Q: The target is a bacterial transcriptional regulator, and the binder is an antibody Fv.
Target: MASSEFSAQAIRIFKALSDPTRYQMVRMLLNCNELGCVEFEKAFELSKPAMSHHYRVLENAGLLSSRKEGAYVYFRLDKERLERFLPGFDQAHL
Starting VH and VL: VH: EVQLVESGGGLVQPGGSLRLSCAASGFTIGNRGIHWVRQAPGKGLEWVASINPFVDVKYYADSVKGRFTISADTSKNTAYLQMNSLRAEDTAVYYCARDYYLSGTRFDYWGQGTLVTVSS VL: DIQMTQSPSSLSASVGDRVTITCRASQSIRSGLAWYQQKPGKAPKLLIYSASRLQSGVPSRFSGSRSGTDFTLTISSLQPEDFATYYCQQNYGNKYTFGQGTKVEIK

Backbone model:
């Protein structure tokens, strides 16, 4: 639709990825279908509340989605959205 | 060209151990999911284990959990399947396969397999 | 765990026939399904991914479709080289499940 909507979404994605933790979270998900919150907490040695901020920011940017399975939460990267706004991102990190 | 070459198969007694290798060339395994899939004689495909070497995350089928360990040595561009407490039902050709997660998950390259026979 | 029910287990068809093979997932897997072809003594070969996307180098007579949790592989005009066993695979989660396979025999 409008290019201003694209720019607004792109700005949210750039802000979401400007943080080292969130940048690495996206890199981790490039080569997975999904990861659980436990995997992220172990990788960054962060508490559940500290990690919740990062999930929310990536979700608000439209890069991350979640699903529940029992007591566990699993996160997915929207790889098509990432490619649309950041073409070649995967090649830079493979 | 992308290649995966399995090795380490053979004849082993029940309760024994065997380590399979999956040597990769034409790509770096550090950024790819590597999977083991087995096929018993005359039977279908069964996924066994997966590793994502970038994050060292591992998954196992219930039939092998606790007995098999998947690992990767990125310096040798090789994945491994350590198989302990082997049973007759583990007899199969073992394939390794590369996952491609971008633009739709799929096993786009497979090795030719290595035969494991578990027999007295 | 996600179960894949594949049917039929085998079929016989003539060159030129339209062949359909189905898989049903026990729960939603969105479009996280691939189809593989395997010939005797060979490793599987990827045909279709994301339920309906054709892998590079695969003939256009192969196609895939999805309706909810039901997935179909279609061969529009069977060729002699299509004699093989076909497997669906869900790859939505981190535990990958194959259907039991469908052997396609040429009459």
């Amino acid at each position: 639709m409008a290019s201003s909507e694209f720019s607004a979404q792109a700005i949210r994605i750039f802000k979401a990825l400007s943080d080292p933790t969130r940048y690495q979270m996206v890199r981790m998900l490039l080569n997975c279908n999904e990861l659980g919150c436990v995997e992220f907490e172990k990788a960054f040695e962060l508490s559940k509340p500290a990690m919740s901020h990062h999930y929310r920011v990536l979700e608000n940017a439209g890069l991350l989605s979640s699903r529940k399975e029992g007591a566990y939460v699993y996160f997915r990267l929207d790889k098509e959205r990432l490619e649309r706004f950041l073409p070649g991102f995967d090649q830079a990190h493979l | 060209e992308v290649q995966l070459v399995e090795s380490g198969g053979g004849l082993v007694q029940p309760g024994g151990s065997l380590r399979l290798s999956c040597a990769a060339s034409g790509f770096t395994i550090g950024n790819r999911g590597i999977h083991w899939v087995r096929q018993a004689p005359g039977k279908g495909l069964e996924w066994v284990a997966s590793i994502n070497p970038f994050v060292d995350v591992k998954y196992y089928a219930d039939s092998v959990k606790g007995r098999f360990t998947i690992s990767a040595d990125t310096s040798k561009n090789t994945a491994y399947l350590q198989m302990n407490s082997l049973r007759a039902e583990d007899t199969a050709v073992y394939y390794c396969a590369r996952d491609y997660y971008l633009s739709g998950t799929r096993f786009d390259y497979w090795g030719q397999g290595t035969l494991v026979t578990v027999s007295s | 765990d996600i179960q894949m029910t594949q049917s039929p287990s085998s079929l016989s068809a003539s060159v030129g026939d339209r062949v359909t093979i189905t898989c049903r997932a026990s729960q939603s897997i969105r479009s996280g399904l691939a189809w593989y072809q395997q010939k005797p003594g060979k490793a599987p070969k990827l045909l279709i991914y994301s339920a309906s996307r054709l892998q590079s180098g695969v003939p256009s007579r192969f196609s895939g479709s999805r309706s909810g949790t039901d997935f179909t592989l279609t061969i529009s005009s069977l060729q002699p080289e299509d004699f093989a066993t076909y497997y669906c695979q869900q790859n939505y989660g981190n535990k990958y499940t194959f259907g039991q396979g469908t052997k396609v025999e040429i009459k």
How does this design sit on the target?

A: It straddles the stretch from R27 to L35, with the target's N33 near the centre. Residues are numbered sequentially along each chain. In VH, CDR-H1 places N31 against the target's N31 and L94. CDR-H2 adds N52, which hydrogen-bonds to the backbone of the target's N31, plus F54 and V55, which lie against M28. CDR-H3 brings Y101 over N31, C32 and N33, L102 against L30, and T105 into a hydrogen bond with N33. In VL, CDR-L3 covers N33, E34 and R76, while R53 in CDR-L2 forms a salt bridge with E80. All of this, the structures and the effects on binding alike, is computed, and only experiments could confirm it.

Q: Before VH Y59K goes on the order sheet, does it hurt binding? Y59, in CDR-H2, just grazes the target's E34.

A: Yes, binding is predicted to suffer badly, and the template stays as it is. The model finds no trustworthy placement for the variant, so K59 has no contacts to read. Lysine's charge should suit E34, so simple charge doesn't explain the loss.

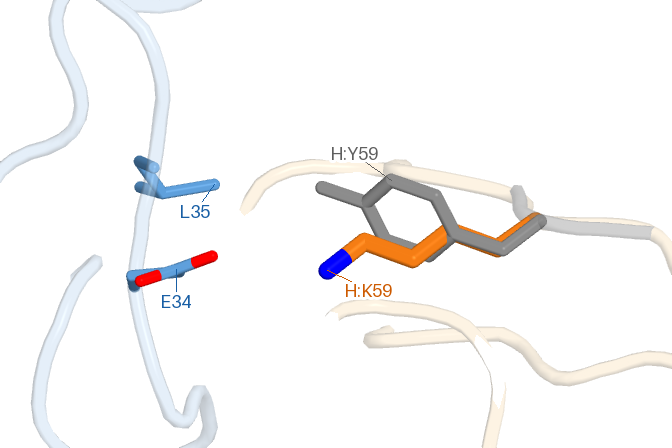
VH Y59K, laid onto the earlier design's pose: old side chain gray, new one orange, target residues E34 and L35 blue. The close-ups each come from a single predicted structure, whose polar contacts are dashed; only those that persist from model to model count as bonds in the text.

Q: Is the interaction likely to be reinforced by VH F54Y/V55D? In CDR-H2, F54 covers the target's Q24, R27 and M28, and V55 touches M28.

A: No, the prediction is a heavily undermined interaction, and the template is unchanged. Again the docked arrangement is unreliable. Both replacements add polarity beside M28, and aspartate adds a charge, which probably suits that greasy side chain poorly. The pair can't be split into separate effects.

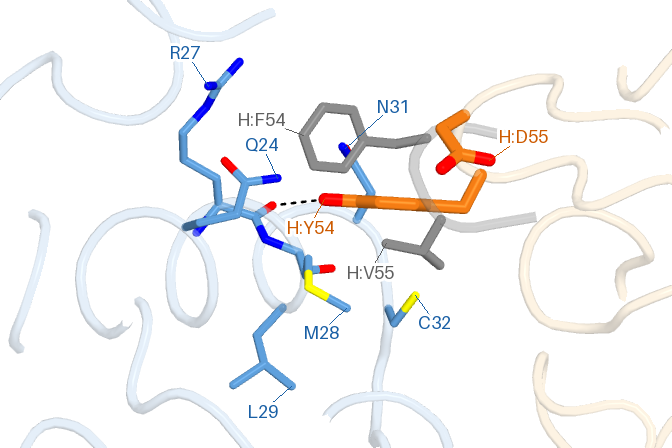
VH F54Y/V55D near target residues Q24, R27, M28, L29, N31 and C32.

Q: Does VH F54R with VL Y96S leave binding intact? F54 has the contacts just described, and Y96, in CDR-L3, hydrogen-bonds to the target's N33.

A: No, it is predicted to impair binding severely, so neither replacement is kept. The model gives no dependable pose. Arginine would put a positive charge near the target's R27, a likely source of repulsion, but the smaller serine at 96 may contribute just as much.

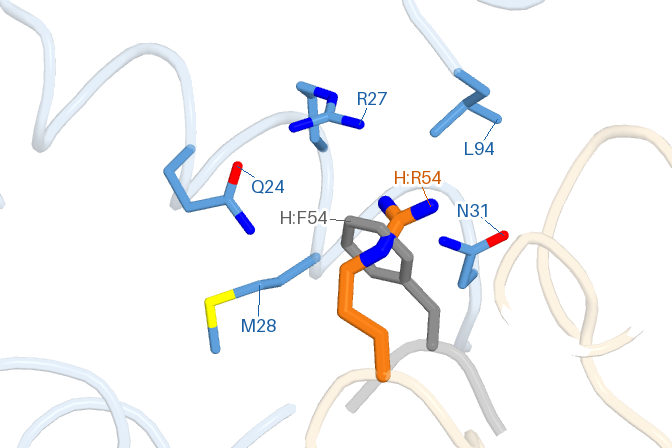
VH F54R near target residues Q24, R27, M28, N31 and L94.

Q: Does VH V55N, on its own this time, hurt binding? V55 still packs against the target's M28.

A: Yes, a large loss is predicted, and V55 remains in the template. No credible complex emerges for the variant. Asparagine is close to valine in size but polar, so the likely problem is trading a greasy contact with M28 for one that wants water.

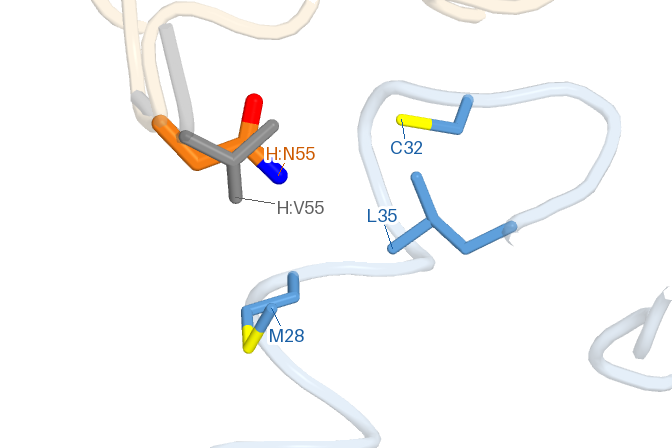
VH V55N, laid onto the earlier design's pose, near target residues M28, C32 and L35.

Q: Is the interaction likely to be reinforced by VH Y101H? Y101, in CDR-H3, lies on the target's N31, C32 and N33.

A: No, it is predicted to be left about as it is, so the template keeps Y101. H101 stays on N31 and C32 and swaps N33 for K79, which it also hydrogen-bonds. F54 gains contact with the target's L94. Histidine is also a flat, aromatic, partly polar side chain, which may be why the exchange comes out even.

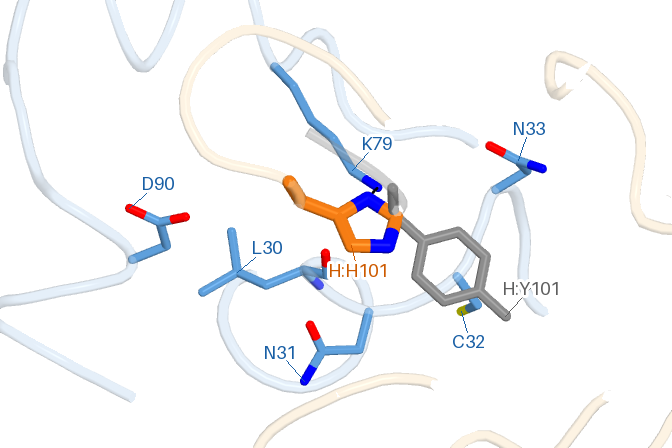
VH Y101H near target residues L30, N31, C32, N33, K79 and D90.

Q: Does VH D99G leave binding intact? D99 is in CDR-H3 and has no steady contact with the target.

A: Yes, and it is predicted to improve it, so G99 joins the template. G99 touches nothing on the target either. The one new contact is elsewhere: Y92 of VL now lies against the target's R67. The replacement removes a negative charge and a side chain, but the contacts don't show why that helps.

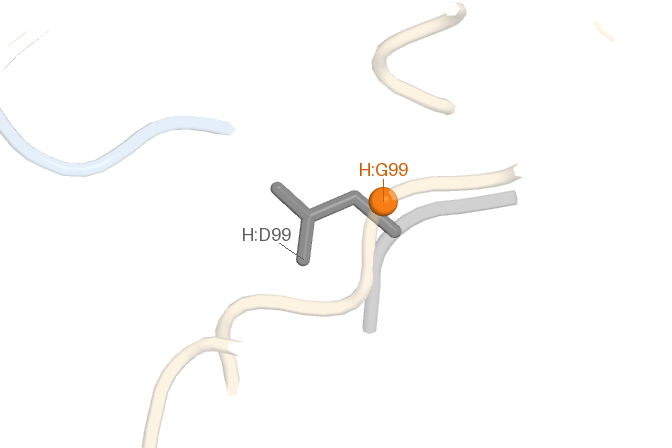
VH D99G, with no target residue close enough to be drawn.

Q: With G99 in place, does VH N31G/Y101V hurt binding? N31, in CDR-H1, packs against the target's L94. Y101 lies on N31, C32 and N33, and its backbone hydrogen-bonds to K79.

A: Yes, binding is predicted to weaken, and both original residues stay. G31 only skims the target's N31 and L94. V101 reaches L30 and N31 but loses C32, N33 and the K79 bond. Nearby, T105 no longer packs on N33. Both new side chains are smaller, so lost contact area is a fair guess, though the two effects can't be separated.

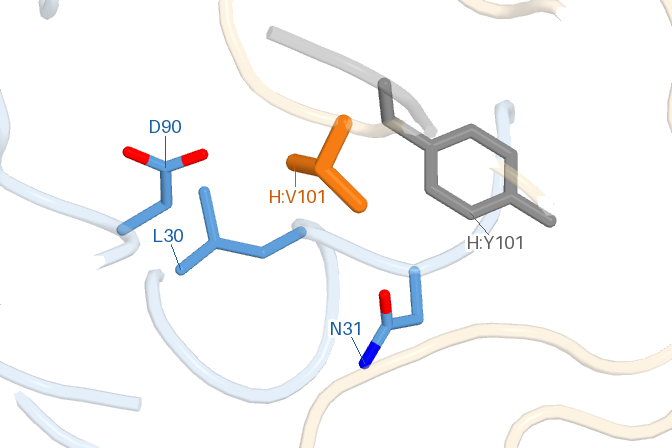
VH Y101V, with the old binder laid onto the new pose, near target residues L30, N31 and D90.

Q: Is the interaction likely to be reinforced by VH F54M with VL Y96R? In the current template F54 packs on the target's R27 and M28, and Y96 only brushes N33.

A: No, it is predicted to be strongly undermined, and the template stands. M54 still covers R27 and M28, and R96 merely skirts C32 and N33. Other contacts shift: T105 stops packing on N33, and Y92 of VL leaves R67. Methionine is greasy but lacks an aromatic ring, which may matter, yet the contacts don't account for so large a drop.

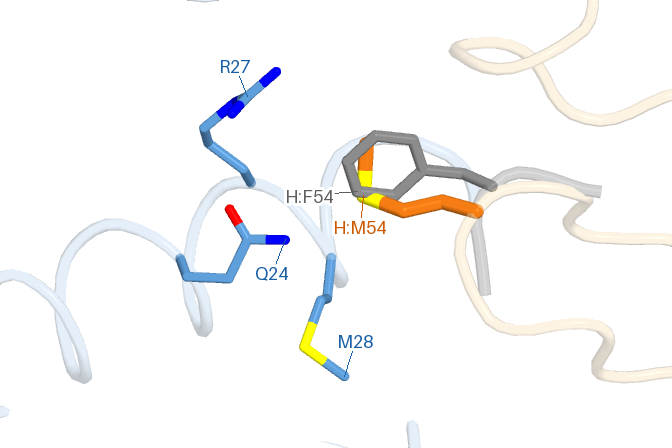
VH F54M near target residues Q24, R27 and M28.

Q: Does VH F107L leave binding intact? F107 is in CDR-H3, with no steady target contact.

A: No, it is predicted to impair binding greatly, so F107 stays. The variant has no reliable pose. Since F107 doesn't touch the target, its ring may instead help support the loop from within the antibody, but that is only an inference.

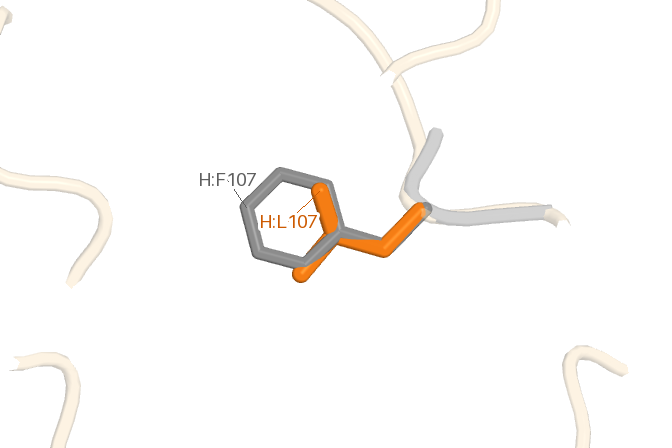
VH F107L, laid onto the earlier design's pose, with no target residue close enough to be drawn.

Q: Does VL N94F hurt binding? The side chain of N94, in CDR-L3, hydrogen-bonds to the backbone of the target's E34.

A: Yes, a large loss is predicted, and N94 is retained. The model can't place the variant with any assurance. Phenylalanine's side chain can't form hydrogen bonds, so the link to E34 has no replacement.

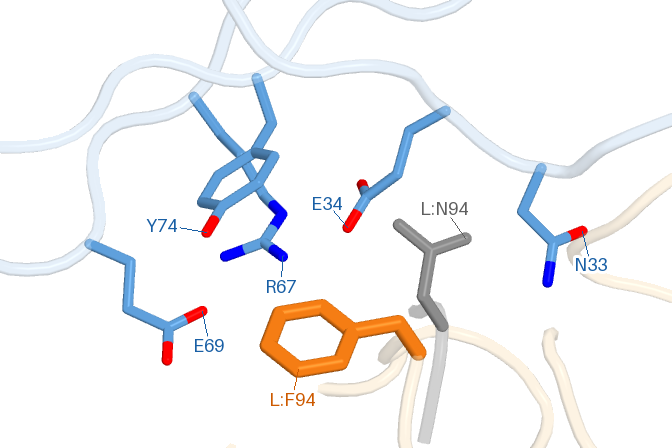
VL N94F, laid onto the earlier design's pose, near target residues N33, E34, R67, E69 and Y74.

Q: Is the interaction likely to be reinforced by VL N94E, which keeps a polar side chain at that same position?

A: No, it is predicted to be badly undermined, and N94 stays once more. The pose is again untrustworthy. Glutamate can hydrogen-bond, but it brings a negative charge close to the acidic E34, so repulsion is the likely trouble.

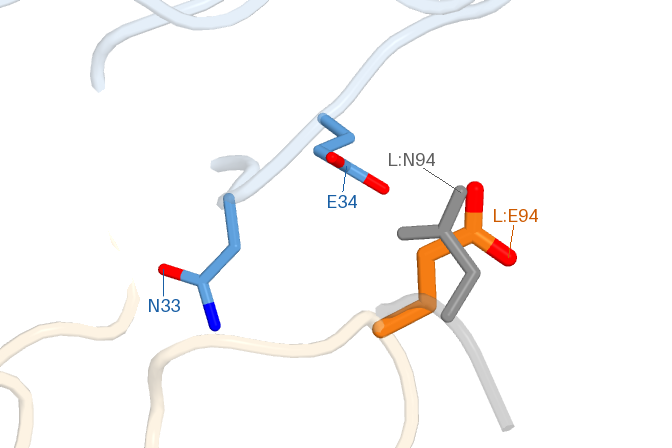
VL N94E near target residues N33 and E34.

Q: Does VH R32K/G33R leave binding intact? Both positions are in CDR-H1. R32 grazes the target's N31 and L94, and G33 grazes N31.

A: No, it is predicted to impair binding, so the template keeps R32 and G33. K32 skims the same two residues, and R33 brushes N31, C32 and N33 without settling on any. L102 moves from K79 to L30. A large, charged side chain in place of glycine may be crowding the site, though the pair doesn't prove it.

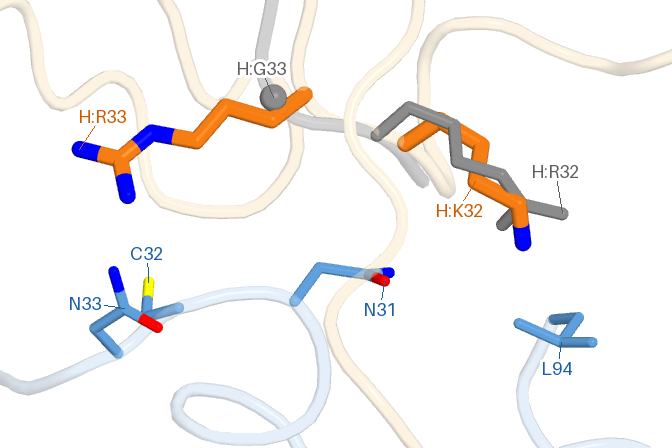
VH R32K/G33R near target residues N31, C32, N33 and L94.

Q: Does VH R32H/F54I hurt binding? R32 makes the same light contacts as before, and F54 packs on the target's R27 and M28.

A: Yes, binding is predicted to weaken, and neither replacement is carried forward. The backbone of H32 gains a hydrogen bond to the target's N31, and Y101 now packs on K79. I54, however, holds only M28. Isoleucine is smaller than phenylalanine and has no ring, which may explain the lost contact with R27. The pair leaves the blame unassigned.

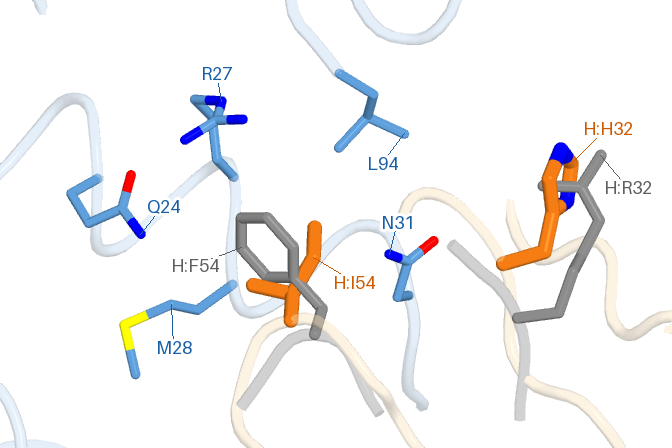
VH R32H/F54I near target residues Q24, R27, M28, N31 and L94.

Q: Is the interaction likely to be reinforced by VH R32K/G33A? The old residues are again R32 and G33, with their glancing contacts.

A: Yes, it is predicted to be reinforced, and K32 and A33 both enter the template. Neither touches the target steadily. V55 gains the target's L35 and L102 moves from K79 to L30, while N31 of VH lets go of L94. Next to K32, small alanine is predicted to do better than bulky, charged arginine at 33. What K32 or A33 does alone remains open.

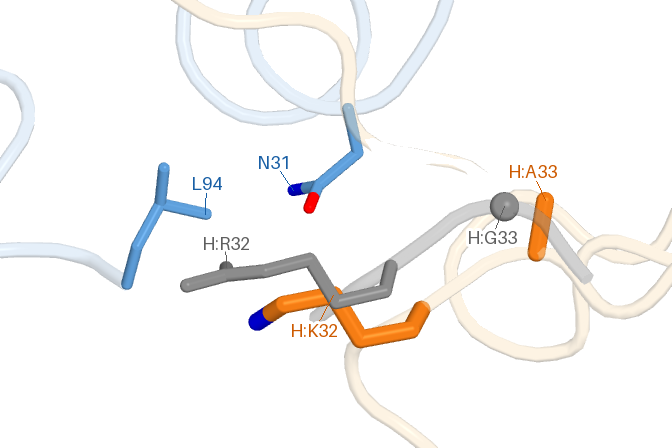
VH R32K/G33A near target residues N31 and L94.

Q: Does VH T105G leave binding intact? T105, in CDR-H3, packs on the target's N33 and hydrogen-bonds to it.

A: No, it is predicted to impair binding severely, so T105 stays. No dependable pose survives. Glycine has no side chain to offer N33, and losing that contact is the likely reason.

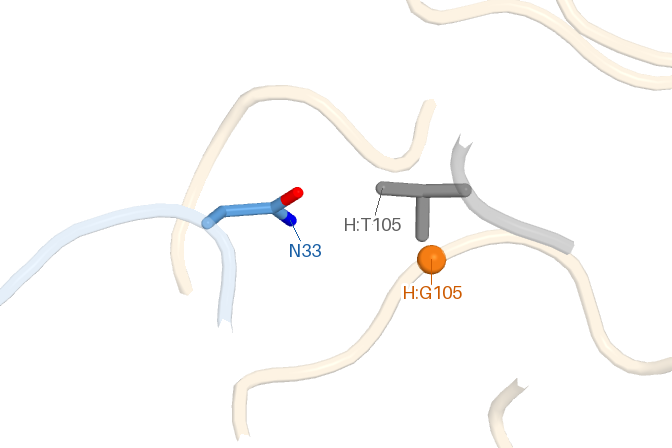
VH T105G, laid onto the earlier design's pose, near target residue N33.

Q: Does VH Y101L with VL G93Y hurt binding? Y101 packs on the target's N31, C32 and N33, with a backbone hydrogen bond to K79. The backbone of G93, in CDR-L3, hydrogen-bonds to N33.

A: Yes, a large loss is predicted, and the template is unchanged. L101 keeps the K79 bond but packs only on N31. Y93 moves onto R67 and gives up its bond to N33. The salt bridge from R53 of VL to E80 also disappears. Leucine lacks tyrosine's ring and hydroxyl, and tyrosine is far bulkier than glycine, so either replacement could be at fault.

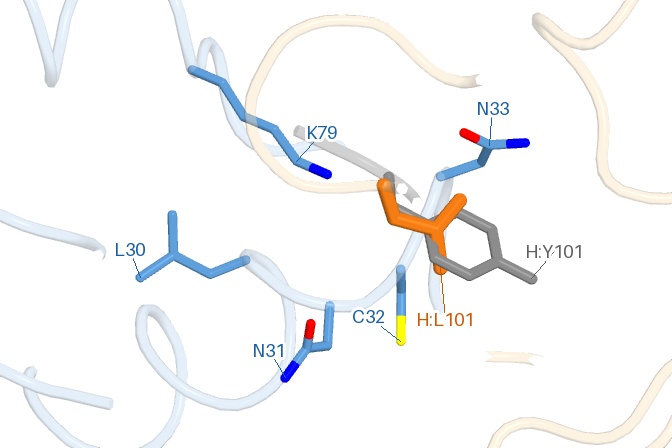
VH Y101L near target residues L30, N31, C32, N33 and K79.

Q: Is the interaction likely to be reinforced by VH S103R? S103 is in CDR-H3 and has no steady target contact.

A: No, it is predicted to stay about the same, so S103 remains. R103 does form a salt bridge with the target's E83. The cost of stripping water from both charges may cancel the gain.

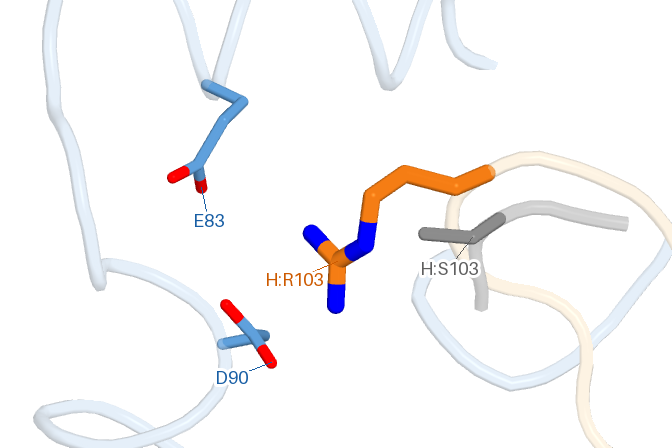
VH S103R near target residues E83 and D90.

Q: Does VH Y100E leave binding intact? Y100, also in CDR-H3, has no steady target contact.

A: Yes, and it is predicted to improve it, so E100 joins the template. E100 doesn't touch the target. F54 gains the target's L94, while R53 of VL loses its salt bridge with E80. The contacts don't clearly explain the gain.

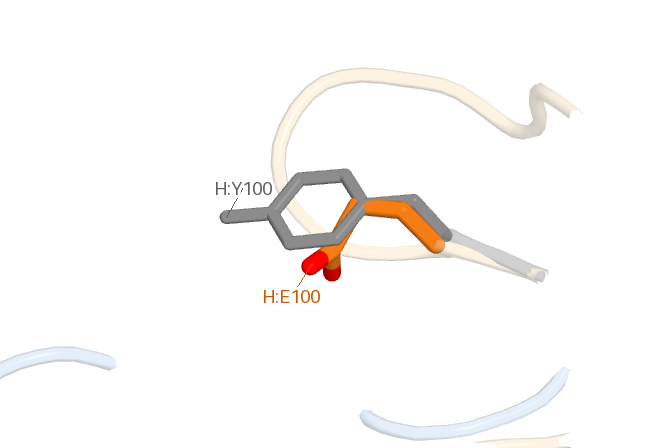
VH Y100E, with no target residue close enough to be drawn.

Q: Which design is the overall best, then?

A: The current template, which carries R32K, G33A, D99G and Y100E in VH and an unchanged VL. It is predicted to bind far better than the starting design.
Final VH and VL: VH: EVQLVESGGGLVQPGGSLRLSCAASGFTIGNKAIHWVRQAPGKGLEWVASINPFVDVKYYADSVKGRFTISADTSKNTAYLQMNSLRAEDTAVYYCARGEYLSGTRFDYWGQGTLVTVSS VL: DIQMTQSPSSLSASVGDRVTITCRASQSIRSGLAWYQQKPGKAPKLLIYSASRLQSGVPSRFSGSRSGTDFTLTISSLQPEDFATYYCQQNYGNKYTFGQGTKVEIK

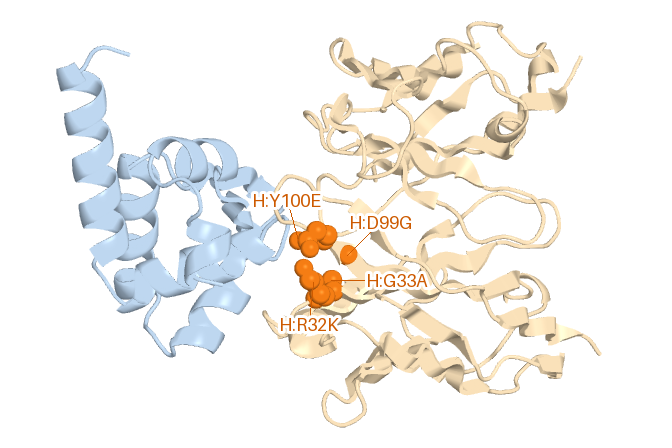
The whole final complex, target pale blue and binder pale orange, with the side chains that differ from the start as orange spheres.

Q: What does this target want from a binder?

A: The predictions favor a greasy CDR-H2 tip, with F54 over R27, M28 and L94 and V55 against M28 and L35. Polar V55N fails alone. Every replacement of F54 loses too, though always alongside another change. Around N33 and E34 they favor small, neutral, polar side chains: T105 in VH and N94 in VL, where neither a greasy ring nor an acid is tolerated. At Y101, histidine is an even trade, while valine and leucine appear only in losing pairs, so a flat aromatic looks safest. Y59 and F107 are best left alone despite touching the target little or not at all. At VH 33, beside K32, alanine is favored over arginine. Changes away from the contacts, D99G and Y100E, can also help, for reasons the contacts don't reveal, and a new salt bridge, as with S103R, is no guarantee of a gain.